The target was the protein with UniProt accession A7UA95.

Target sequence: ASLSLLSISDLVPDLQFIFFWMSNAIEILYFIQQKSPAYMQTIELMDDKAGSKESLLSATISANEEAMTILEEVIMYTFQQCVYYITKTLYVVLPGLLDCNPFGTEPSSEQCRRAAGVCVCAVCVMPEAVRRVVSVFQTTSDLLQQYQVHSEIQSQMFAYLFFFTNVSLFNQLIDKGPARGWFQRSRVLQIQASVKILLDWAKGAGHNHLAQKFFAKFCSTVTILASPPQQLSQMSWKALCAEHPSLKPVQLHRILTQYQLMAELGPLPIWQPSSEDEAYIYRTVDLLESFENH

Starting minibinder: SMTYYVIIRTDNPEDLERIAERLRELAREMGLRVEEVYREGDTLLVIIKGTPEQVERFRREVEEWLKSQGIDARVVVLEV

Here is the predicted structure of the unmutated complex.
């Protein structure tokens, strides 16, 4: 039973309820905003025989402001609840991206012989670990579309989901990578391919710009780790910082240290931090990212 | 030009060296740049740079060659 609660599909009824109320609050807020100027203009045109026009204007302004404040609070609360449920599932499924093999998810040899009638099988099956992550994003997209949630709210939600994905994957790679062998060349190439599947989903769903912005730190990390040693060893510290501005000095230093070890490039430092960065490369308090970064 | 991962998996790993040699030859004939060739177990990963049109043609020719040789293999191309 508890394992079944790890699937996004098990949370859909709760999410539908929350999205329903969020969408209603947004629609009411939009209605007030659209109709308020016209109603205020009607009041302005009224004959002010008993001096009540100014009182009616004041009461209308106050009621609109109070209603808009309440609706904004409902939208914020329901947004936070959606994010809570979605990220709870996402937290559980994301680590699988670091352990899966996207290159090895082909059908059995019997399926290959039967499907092709020939010796070549072009069927590619998305790894289960990747499918679980993509399913969270796709289900979220489907629900937002089903309830016609305003595009600004949709963008904010996906921005946060990419941010969350970024922090979760980065922290696990840095924290557990040495012990789990995640810095080995073959593993890094597999991780890069798995991440590419998620990025392709983001592009096809119209969220490429959000992924580029909020998933940048993990993607930069994987890009560095996947670089051929001959190319990477020729880049200066300053060039790497310029190409990967999302990485803090302590983070870049740690990534390069692991790269040098796994690529067996010897014990001598290849990348010399700039003098201004030298003070920061050992700041371990800055190594891992916080999920609370707004 | 863009970077592509061409992943080939076979039930007969002894064929991987011949496959790798053919892929290098074909890429050279088509003007594609092979950045790296990685082998792990039954899997061959070839990293190439080229245009989408060049890589699609490359994929088709690799699949046709594998079929002509009777080699059981799965071919996946990923843009990276």

All structures and changes in binding described here were computed, and none was measured.

## Variant 1: positions 38 and 71

Putting tryptophan in place of the binder's Tyr38 and arginine in place of its Ile71 left predicted binding just as poor. Neither this variant nor the starting design could be placed reliably on the target, so there were no contacts to compare. The starting design remained the reference, the best design so far.

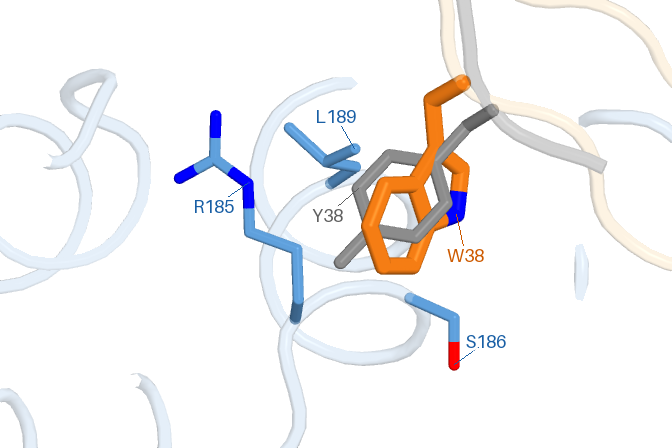
Tryptophan (orange) in place of Tyr38 (gray), with the target's Arg185, Ser186 and Leu189 in blue. Throughout, dashed lines are the polar contacts of just the one model drawn; only those that persist from model to model count as bonds in the text.

## Variant 2: positions 38 and 76

With isoleucine in place of both Tyr38 and Val76, predicted affinity rose. The binder now settled into a defined position, with Ile38 on its second strand against the target's Arg185. Ile76, on the fourth strand, only grazed the target's Phe103, Cys121 and Cys124. Neither replacement could be credited alone, and both entered the new reference.

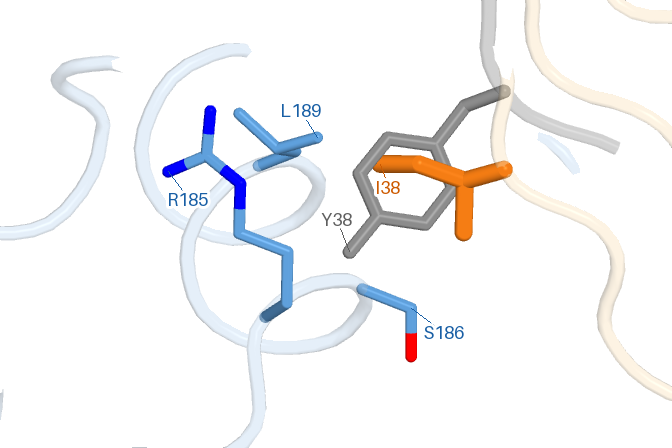
Isoleucine in place of Tyr38, with the target's Arg185, Ser186 and Leu189.

## Variant 3: positions 9, 47 and 76

Glutamate in place of Arg9, tyrosine in place of Ile47 and valine in place of Ile76 left computed binding about level. The binder shifted, and its position 9 lost a hydrogen bond to the backbone of the target's Gly104. Position 47 traded the target's Leu189 for Pro228 and a hydrogen bond to Gln231, while Val76 rested on Phe103. Gains may have offset losses, and the reference stood.

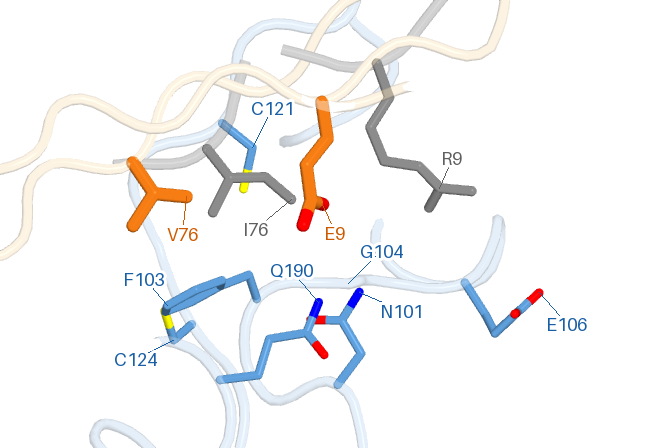
Glutamate in place of Arg9 and valine in place of Ile76, with target residues including Phe103 and Gly104.

## Variant 4: positions 7, 47 and 76

A variant with phenylalanine in place of Ile7, tyrosine in place of Ile47 and valine in place of Ile76 underperformed in silico. It had no dependable binding position and was dropped. The last two replacements had just been tolerated, so suspicion fell on Phe7. Its ring may have been too bulky where isoleucine had met the target's Phe103.

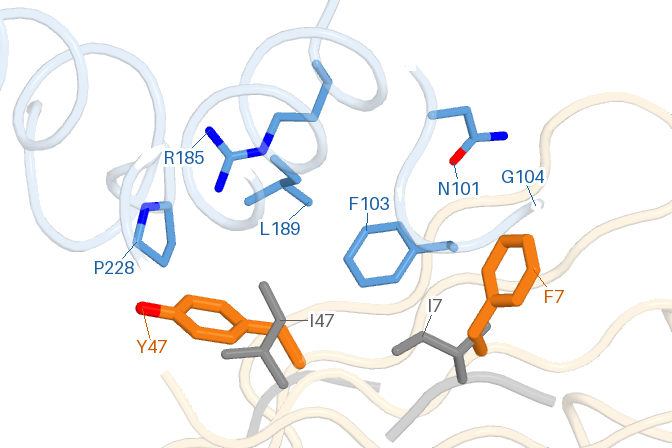
Tyrosine in place of Ile47 and phenylalanine in place of Ile7, with target residues including Phe103, Leu189 and Pro228.

## Variant 5: positions 63 and 76

Predicted affinity hardly moved with asparagine in place of Glu63 and methionine in place of Ile76. Position 63, on the second helix, gave up its salt bridge to the target's Arg113 and leaned on Val118 instead of Val120. Met76 reached the target's Val123, and a new salt bridge from the binder's Asp72 to the target's Arg114 may have compensated. Neither replacement was kept.

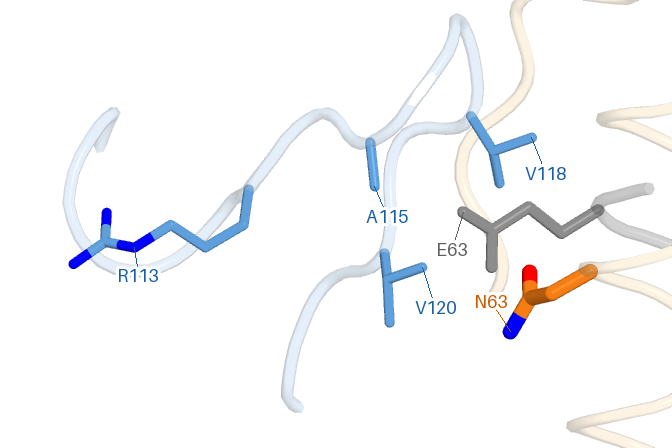
Asparagine in place of Glu63, with the target's Arg113, Ala115, Val118 and Val120.

## Variant 6: positions 38 and 76

Phenylalanine in place of Ile38 and valine in place of Ile76 made the design less likely to bind, by the model. Its placement became uncertain, and it was set aside. Tyrosine, tryptophan and phenylalanine at position 38 had now all appeared in poorly placed designs, suggesting that the spot beside the target's Arg185 did not suit a ring.

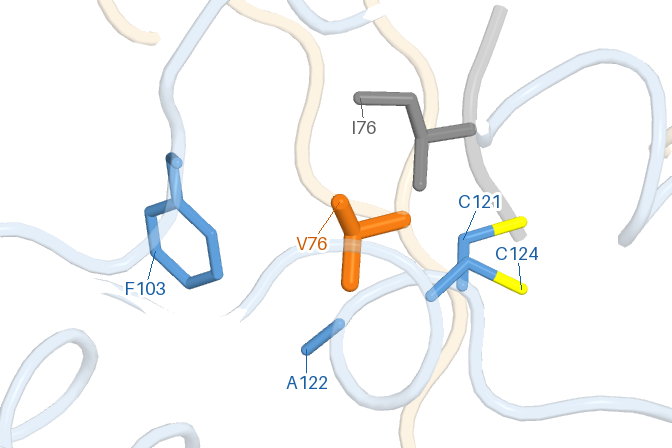
Valine in place of Ile76, with the target's Phe103, Cys121, Ala122 and Cys124.

## Variant 7: positions 43, 45 and 76

With tyrosine in place of both Thr43 and Leu45, and valine in place of Ile76, computed binding went up sharply. On the third strand, Thr43 had made no lasting contact, whereas Tyr43 lay against the target's Phe103 and hydrogen-bonded to Asn101. Tyr45 kept leucine's contacts with the target's Phe103 and Leu189, adding Ser186 and a hydrogen bond to Gln190. Val76 touched the target only lightly.

Tyrosine offers a ring for packing and a hydroxyl for hydrogen bonding, which plausibly suited this greasy patch with polar edges. All three replacements passed into the new reference.

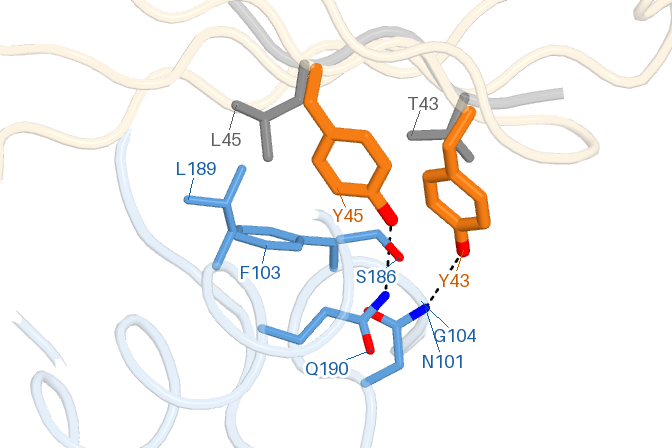
Tyrosines in place of Leu45 and Thr43, with target residues including Asn101, Phe103 and Gln190.

## Variant 8: position 59

Glutamate in place of Arg59 made little difference to predicted affinity. This helix position had held a positive charge near the target's Arg113, and now formed a salt bridge with it while still touching Val120. Losses elsewhere, including the hydrogen bond from the binder's Glu35 to the target's Gln231, may have cancelled the benefit. Arg59 stayed.

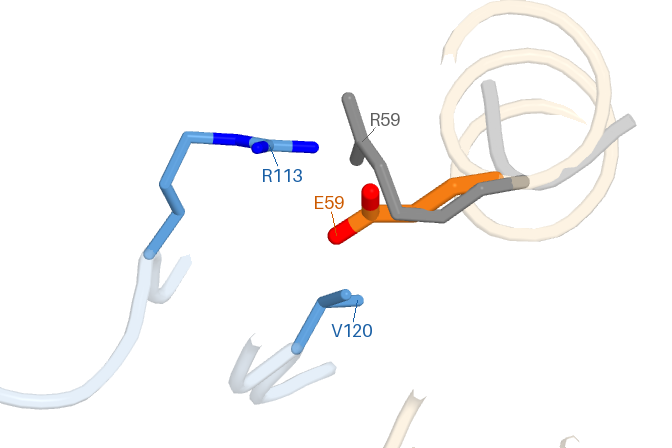
Glutamate in place of Arg59, with the target's Arg113 and Val120.

## Variant 9: position 74

With threonine in place of Arg74, the design roughly matched the reference in silico. The long arginine had hydrogen-bonded to the target's backbone at Phe103 and Thr105, while threonine merely brushed Cys119. A new salt bridge between the binder's Arg9 and the target's Glu106 perhaps made up the difference. The reference was unchanged.

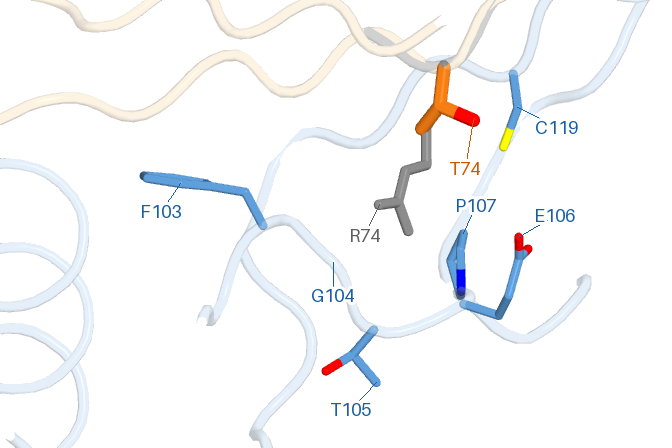
Threonine in place of Arg74, with target residues including Phe103, Thr105 and Cys119.

## Variant 10: positions 38 and 40

Leucine in place of Ile38 and glutamine in place of Glu40 held computed binding about steady. Leu38 still lay against the target's Arg185, Gln40 preserved the hydrogen bond to the target's Ser186, and both nestled against that serine. These conservative replacements seemed to do the same jobs and were not adopted.

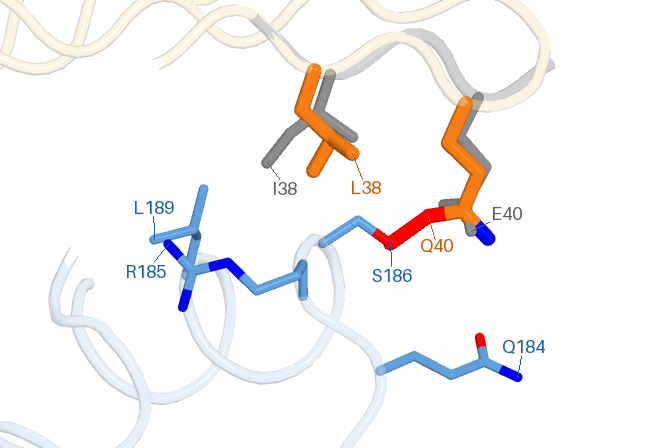
Leucine in place of Ile38 and glutamine in place of Glu40, with target residues including Arg185 and Ser186.

## Variant 11: positions 40 and 45

When glutamine in place of Glu40 came with leucine in place of Tyr45, predicted affinity fell steeply. Leu45 still met the target's Phe103 and Leu189 but could not hydrogen-bond to Gln190. The binder shifted, and its Gln40 scarcely reached the target's Ser186. Since Gln40 had just been tolerated, losing the tyrosine was the likelier cause. The variant was discarded.

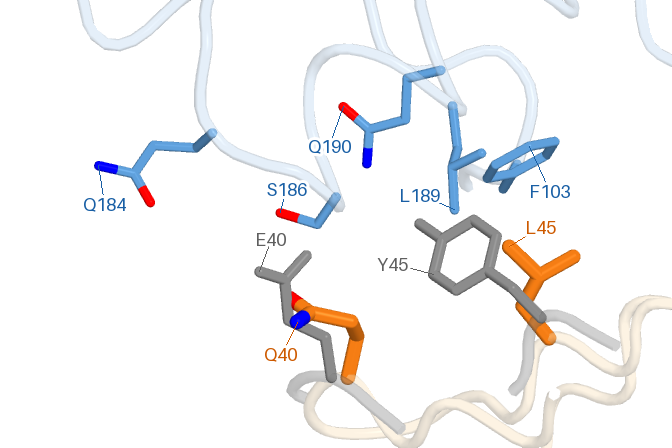
Leucine in place of Tyr45 and glutamine in place of Glu40, with target residues including Phe103, Ser186 and Gln190.

## Variant 12: positions 7, 49 and 67

A design with valine in place of Ile7, threonine in place of Lys49 and glutamate in place of Lys67 was expected to be a stronger binder, and became the reference. Position 7 still met the target's Phe103, which the binder's Val76 now also pressed against, and position 49 still skimmed Gln231. Position 67 kept the target's Val118 but lost Ala115 and Ala116. These small differences did not clearly explain the gain.

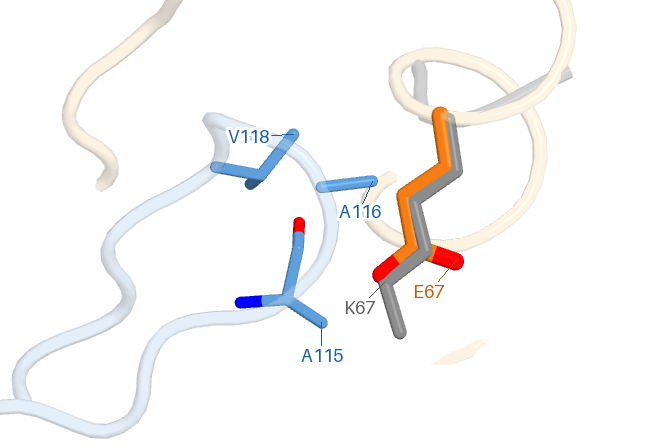
Glutamate in place of Lys67, with the target's Ala115, Ala116 and Val118.

## Variant 13: positions 40 and 45

Valine in place of Glu40 and threonine in place of Tyr45 sent computed binding far down. No reliable complex emerged, and the reference stood. Valine's side chain could not hydrogen-bond to the target's Ser186, and threonine was probably too short to span Phe103, Leu189 and Gln190. Either loss could have contributed.

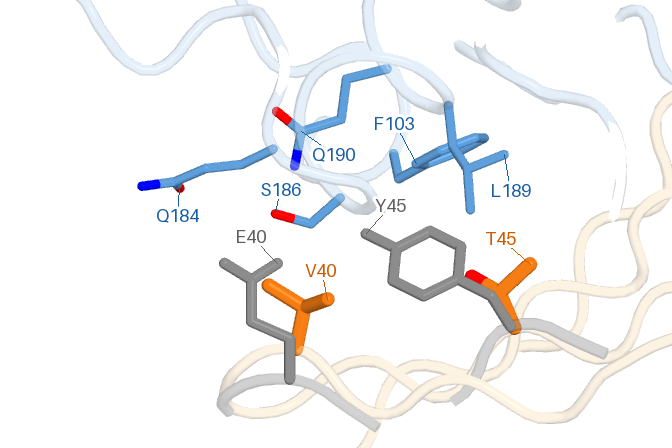
Threonine in place of Tyr45 and valine in place of Glu40, with target residues including Ser186, Leu189 and Gln190.

## Variant 14: position 5

Serine in place of Tyr5 left the design about as likely to bind, by the model. On the first strand, tyrosine had covered the target's Leu189 and hydrogen-bonded to Gln192, both of which serine hardly reached. New hydrogen bonds from the binder's Thr3 and Thr49 to the target's Gln231 may have balanced this. Tyr5 was retained.

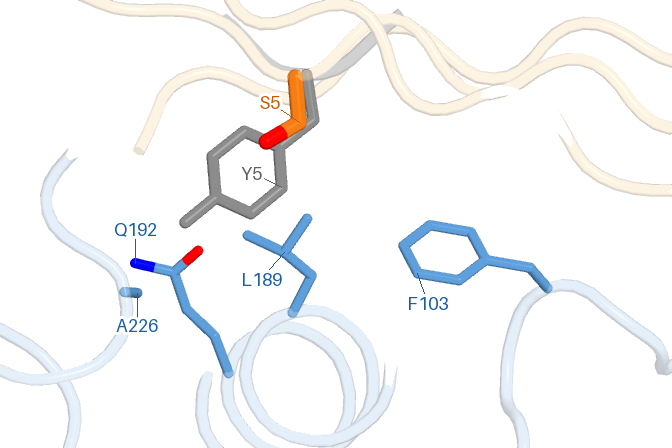
Serine in place of Tyr5, with the target's Phe103, Leu189, Gln192 and Ala226.

## What the predictions favored

Variant 12 was the best overall and far outperformed the starting design in silico. It carried Val7, Ile38, Tyr43, Tyr45, Thr49 and Glu67, with position 76 back at its original valine.

Final sequence: SMTYYVVIRTDNPEDLERIAERLRELAREMGLRVEEVIREGDYLYVIITGTPEQVERFRREVEEWLESQGIDARVVVLEV

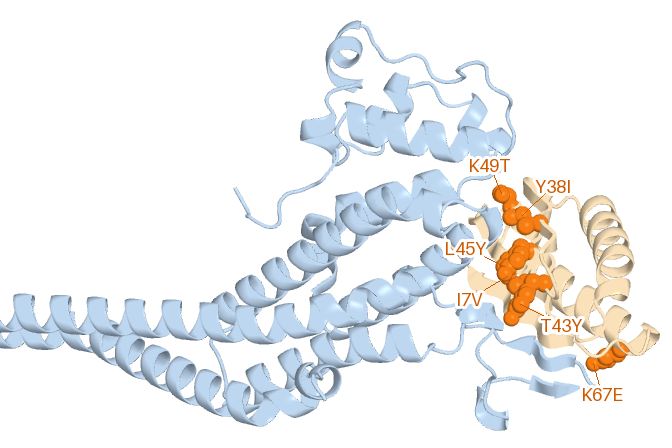
The final complex, with the target in pale blue, the binder in pale orange and side chains that differ from the start as orange spheres.

In the modelled interface, the binder's Ala73, Val75 and Val77 paired backbone to backbone with the target's Gly117, Cys119 and Cys121. The binder's Arg9, Glu36 and Glu63 formed salt bridges with the target's Glu106, Arg185 and Arg113, respectively. Binder positions 5, 59 and 74 tolerated quite different side chains.

The predictions favored surrounding the target's Phe103 with compact aliphatic residues at binder positions 7 and 76 and tyrosines at 43 and 45, whose hydroxyls could reach the target's Asn101 and Gln190. They also favored isoleucine or leucine at 38, and glutamate or glutamine at 40 to meet the target's Ser186. Although these replacements were only tried in combinations, the predictions argued against aromatic rings at 7 and 38 and, most strongly, against exchanging Tyr45 for a smaller side chain.